# Editing a nanobody against a GatB/YqeY domain-containing protein

Target, a GatB/YqeY domain-containing protein from Actinomycetota: MGIREELAAELKDALRAGDRARKDVIRQIETEVSTTRSEPGFSGEVDDALYQKVIASYVKKMDKSRQEYLEMGERGAAMAEKLAFEIEYLSRWLPKKLGEDETRALVRETIAELGVAGDPKAAGRVTGTLMKSRGGDLDGSLVSRIVAEELGAG

Starting nanobody (VHH): EVQLQASGGGFVQPGGSLRLSCAASGYTSRFLTMGWFRQAPGKEREFVSAIRSYGGGETYYADSVKGRFTISRDNSKNTVYLQMNSLRAEDTATYYCAPLALYNGRVLVVSDRYWGQGTQVTVSS

The site is mostly helical, spanning target Val59 to Arg66 and Glu81 to Arg92, with Glu100, Asp139, Leu142 and Arg145 also in reach. At the start, binder Thr33 (CDR1), Arg52 and Tyr54 (CDR2) converge on target Glu88, while CDR3 supplies most other contacts. Numbering is sequential along each chain and follows no antibody scheme.

All structures and outcomes here are computed predictions, and none comes from an assay. Each mutant is compared with the parent sequence, meaning the best design so far.

1. Ala101→Phe + Asn104→Gly, both in CDR3, outperforms the starting sequence in silico. Ala101 rests against target Ala84 and Glu88, and the larger ring also reaches Arg66 and Ile87. Gly104 gives up a hydrogen bond to target Asp139, while binder Gly105 gains a backbone hydrogen bond with target Glu100. Fuller packing may explain the gain, although this mutant cannot separate the edits. Both are carried forward.

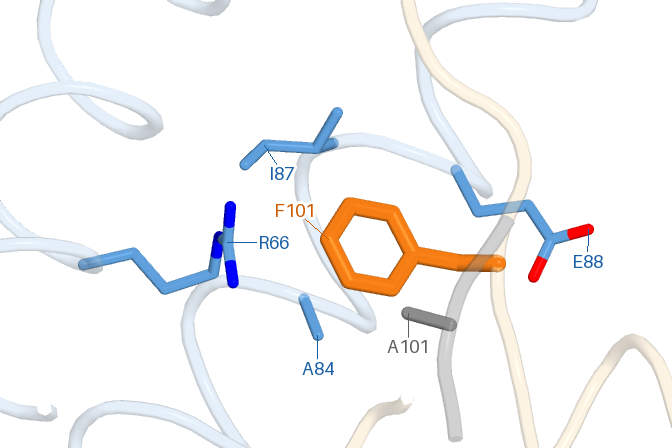
Binder edit Ala101→Phe, with the old side chain gray, the new one orange, and target Arg66, Ala84, Ile87 and Glu88 blue. Dashes in these pictures mark polar contacts in a single prediction; a bond that most other predictions lack is treated as absent in the text.

2. Tyr103→Arg in CDR3 underperforms the parent sequence by a wide margin. Tyrosine lies against target Val59, Asp63 and Ile87, whereas the mutant cannot be placed reliably on the target. This partly hydrophobic patch probably suits a ring better than a flexible, charged chain.

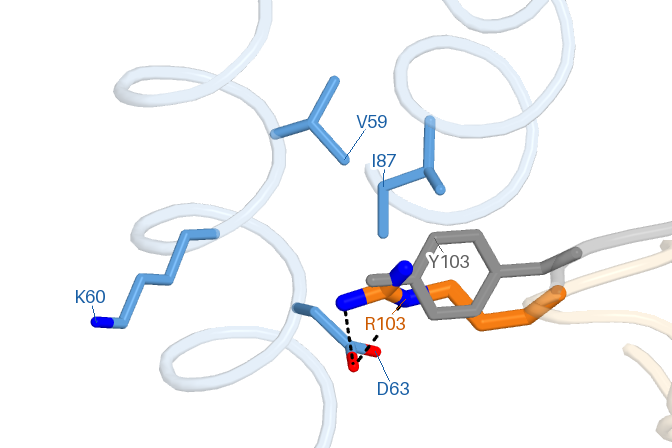
Tyr103→Arg beside target Val59, Lys60, Asp63 and Ile87.

3. With Phe101→Tyr + Arg106→Lys in CDR3, the mutant underperforms in silico. Tyr101 preserves the ring's packing and adds a hydrogen bond to target Arg66, but Lys106 loses arginine's salt bridge to target Asp63. The backbone bond from binder Gly105 to target Glu100 also goes. Either edit could be responsible.

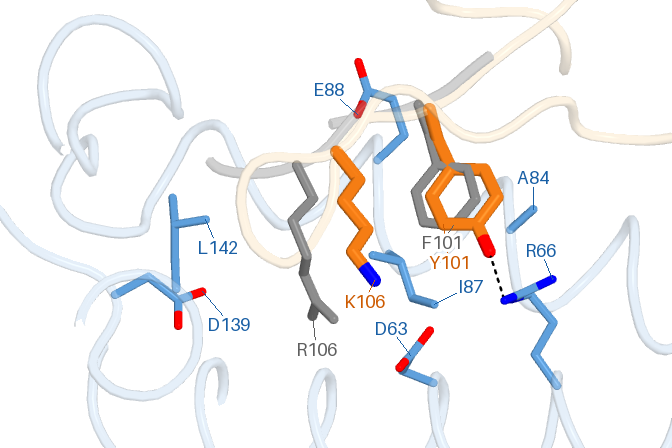
Phe101→Tyr + Arg106→Lys among target residues including Asp63, Arg66, Ile87 and Leu142.

4. Val110→Leu in CDR3 underperforms the parent sequence. Valine sits against target Glu81 and Ala84, and leucine retains only Glu81. The longer side chain may fit less well against this helix.

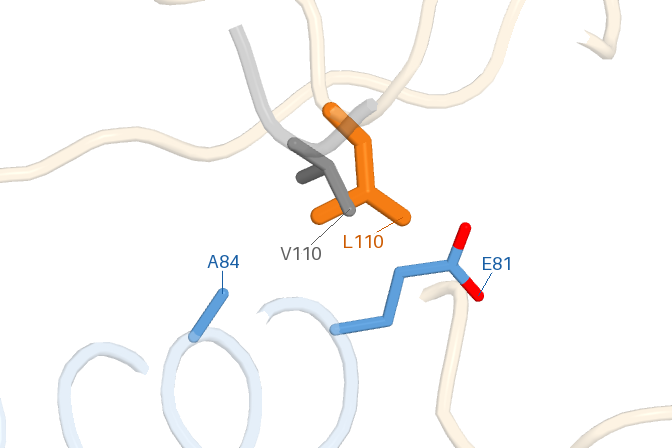
Val110→Leu with target Glu81 and Ala84.

5. Leu102→Phe in CDR3 outperforms in silico and joins the parent sequence. Leucine only grazes target Glu88 and Ser91, and phenylalanine only grazes Glu88. Binder Ser111 loses a hydrogen bond to target Glu81. These contacts do not explain the improvement.

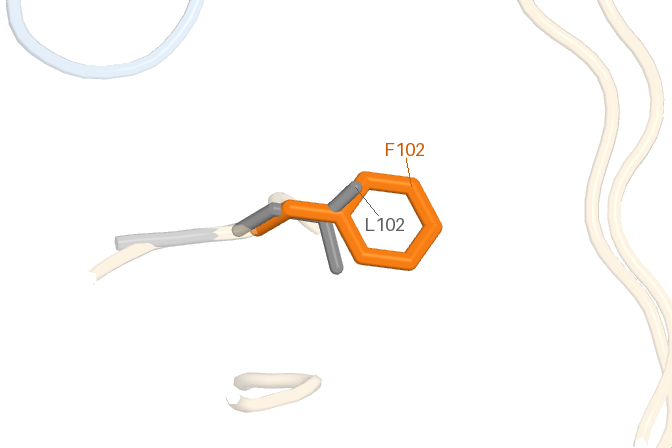
Leu102→Phe, with no target residue near enough to be drawn.

6. Tyr103→Arg, now alongside Phe102, underperforms the parent sequence. Arginine forms a salt bridge with target Asp63 but abandons tyrosine's contacts with Val59 and Ile87. Elsewhere, binder Arg106 approaches the like-charged target Arg145. The new ion pair apparently fails to repay the lost hydrophobic packing.

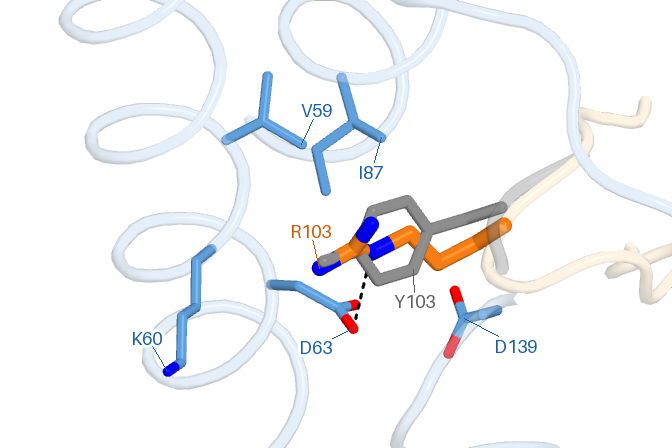
Tyr103→Arg near target Val59, Lys60, Asp63, Ile87 and Asp139.

7. The CDR3 pair Phe102→Tyr + Tyr103→His heavily underperforms in silico. No dependable bound model emerges, so the new contacts are unknown. Histidine is smaller and more polar than tyrosine and may cover target Val59 and Ile87 poorly, but the hydroxyl added at binder position 102 could also contribute.

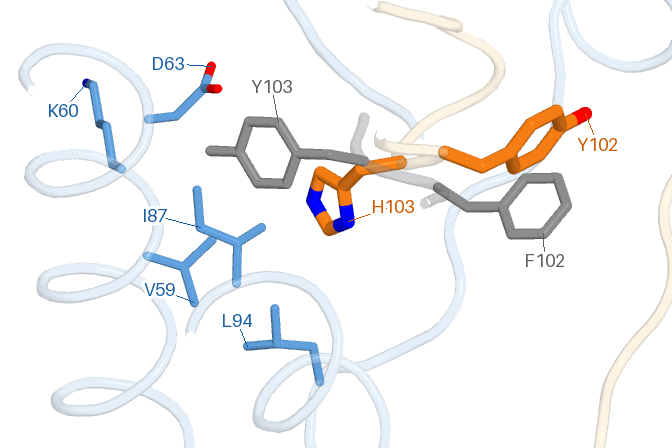
Phe102→Tyr + Tyr103→His with target Val59, Lys60, Asp63, Ile87 and Leu94.

8. Val110→Leu, repeated with Phe102 present, underperforms the parent sequence. This time leucine keeps valine's contacts with target Glu81 and Ala84, so losing Ala84 cannot be the whole explanation. Binder Arg113 loses its salt bridge to target Glu74, and binder Arg106 nears target Arg145. The extra bulk may disturb how the loop sits.

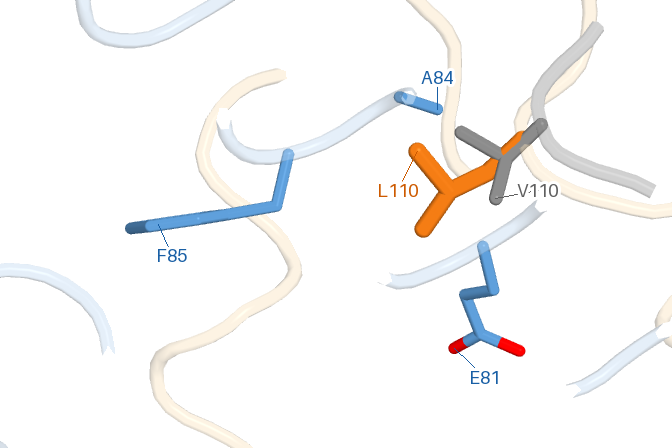
Val110→Leu against target Glu81, Ala84 and Phe85.

9. Val109→Ile + Arg113→Pro, both in CDR3, greatly underperforms in silico. In the parent sequence, Val109 merely brushes target Arg66, while Arg113 forms salt bridges with target Glu74 and Glu81. The mutant's placement is uncertain. Proline removes the positive charge and constrains the backbone, making it a plausible cause, though it is not tested alone.

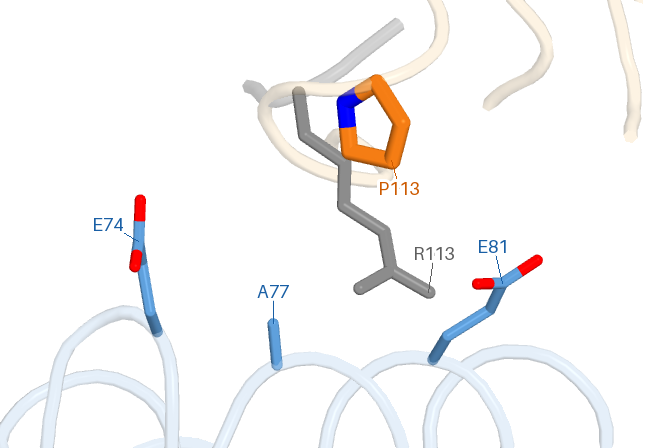
Arg113→Pro with target Glu74, Ala77 and Glu81.

10. Combining CDR1 and CDR3 edits, Thr33→Pro + Tyr103→Asp severely underperforms the parent sequence. There is no trustworthy complex to inspect, but chemistry suggests a cost for each edit. Proline cannot donate threonine's hydrogen bond to target Glu88, and aspartate would replace a packed ring with a negative charge near target Asp63.

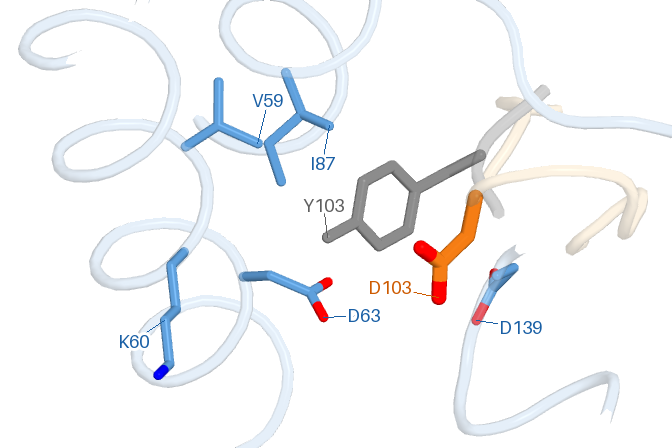
Tyr103→Asp beside target Val59, Lys60, Asp63, Ile87 and Asp139.

11. Thr33→Gln in CDR1 underperforms in silico, and the gap is large. Like threonine, glutamine hydrogen-bonds to target Glu88. However, binder Leu32 loses its packing with target Tyr89, as does binder Tyr54 with target Arg92. The longer side chain may keep its bond at the expense of its neighbours' fit.

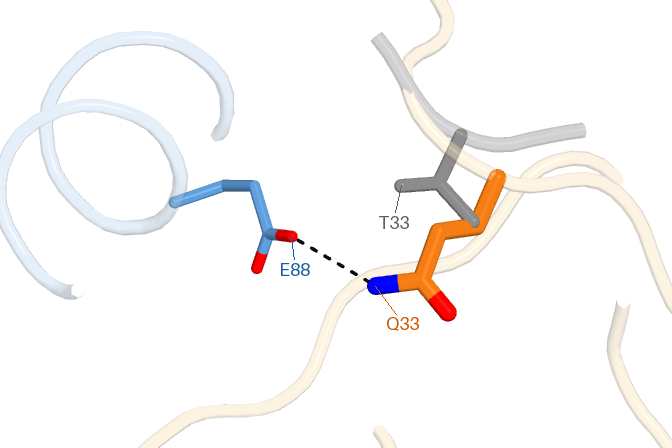
Thr33→Gln next to target Glu88.

12. The CDR3 reversion Gly104→Asn performs about level with the parent sequence. Glycine only skims target Asp139 and Leu142, while asparagine restores the hydrogen bond to Asp139 without evident benefit. This points to Phe101 as the source of the first mutant's gain, although the background has since changed. Gly104 stays.

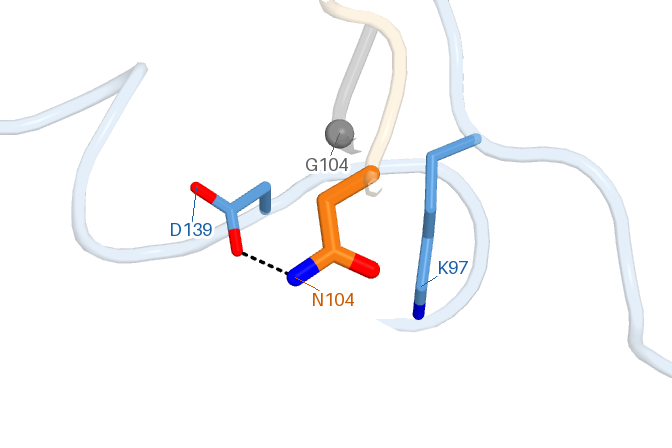
Gly104→Asn with target Lys97 and Asp139.

13. Gly105→Asn + Arg106→Met in CDR3 sharply underperforms in silico, and its bound arrangement is unresolved. In the current parent sequence both residues make only glancing contact, Gly105 around target Leu98 to Glu100 and Arg106 with target Asp63 and Leu142. Such contacts explain little. The loop may need glycine's backbone freedom, arginine's charge, or both.

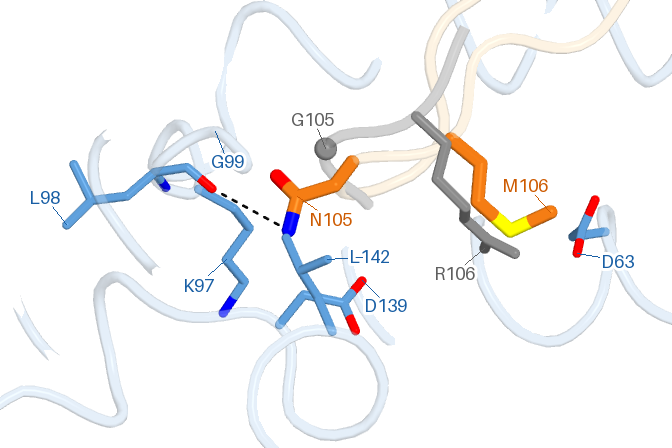
Gly105→Asn + Arg106→Met among target residues including Asp63, Leu98, Gly99 and Leu142.

14. Val107→Trp in CDR3 outperforms the parent sequence and is kept. Valine has no persistent target contact, and tryptophan only brushes target Glu88. Around it, binder Thr33 gains packing and binder Phe102 a backbone hydrogen bond with that glutamate, and binder Tyr103 reaches target Lys60. The indole may help indirectly by shaping the loop, even as binder Arg113 lets go of target Glu74.

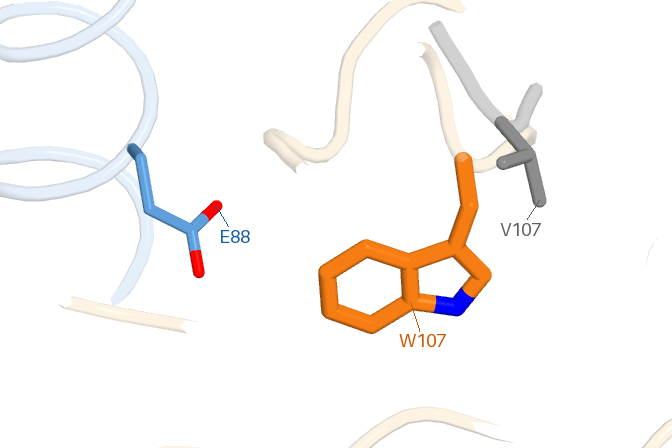
Val107→Trp near target Glu88.

15. Arg52→Tyr + Tyr114→Phe, in CDR2 and CDR3, underperforms in silico by a large margin. Tyr52 loses arginine's salt bridge to target Glu88 and hydrogen bond to target Ser91. Phe114 still lies against target Glu81 but loses tyrosine's hydrogen bond. A new salt bridge from binder Glu58 to target Lys96 apparently does not compensate. Each edit deprives a glutamate of a polar partner, and their shares of the loss are unknown.

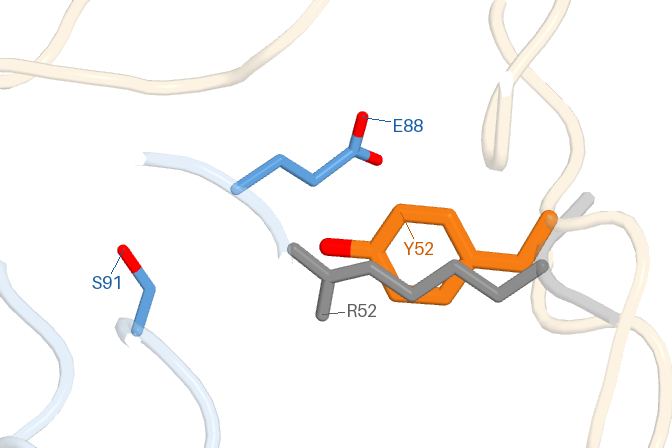
Arg52→Tyr with target Glu88 and Ser91.

The best design carries Ala101→Phe + Leu102→Phe + Asn104→Gly + Val107→Trp. It far outperforms the starting nanobody in silico, and its interface is predicted with confidence.

Final sequence: EVQLQASGGGFVQPGGSLRLSCAASGYTSRFLTMGWFRQAPGKEREFVSAIRSYGGGETYYADSVKGRFTISRDNSKNTVYLQMNSLRAEDTATYYCAPLFFYGGRWLVVSDRYWGQGTQVTVSS

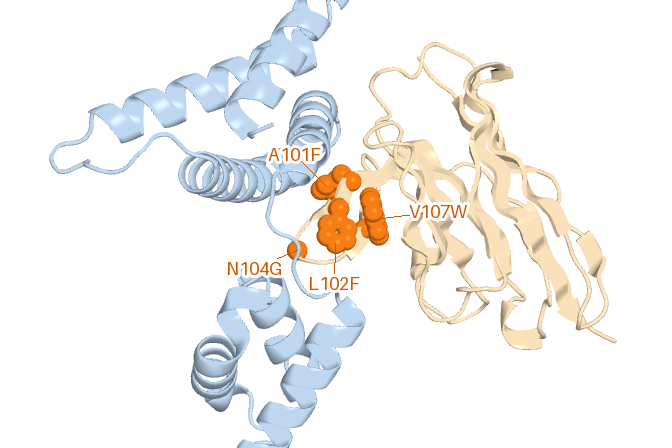
The whole final complex, with the target pale blue, the binder pale orange and the side chains that differ from the start as orange spheres.

The predictions favor polar partners for the target's central glutamates. Target Glu88 takes a short hydrogen-bond donor at binder Thr33, a positive charge at Arg52 and the backbone of Phe102. Target Glu81 takes a salt bridge from binder Arg113 and a hydrogen bond from Tyr114.

They also favor close hydrophobic packing along the helices. Binder Phe101 covers target Arg66, Ala84, Ile87 and Glu88, and binder Tyr103 covers the patch around target Val59 and Ile87. Binder Leu32 meets target Phe85 and Tyr89, and the compact binder Val110 fits beside target Ala84. Aromatic residues at binder positions 102 and 107 help despite little side-chain contact, while position 104 accepts glycine or asparagine.

The predictions disfavor arginine at binder position 103, glutamine at 33 and leucine at 110. On the weaker evidence of paired edits, they also argue against proline at 33 or 113, histidine or aspartate at 103, replacing Gly105 and Arg106 together, and stripping the target glutamates of their partners. An added hydrogen bond or salt bridge does not by itself ensure better predicted binding, especially when packing is lost in exchange.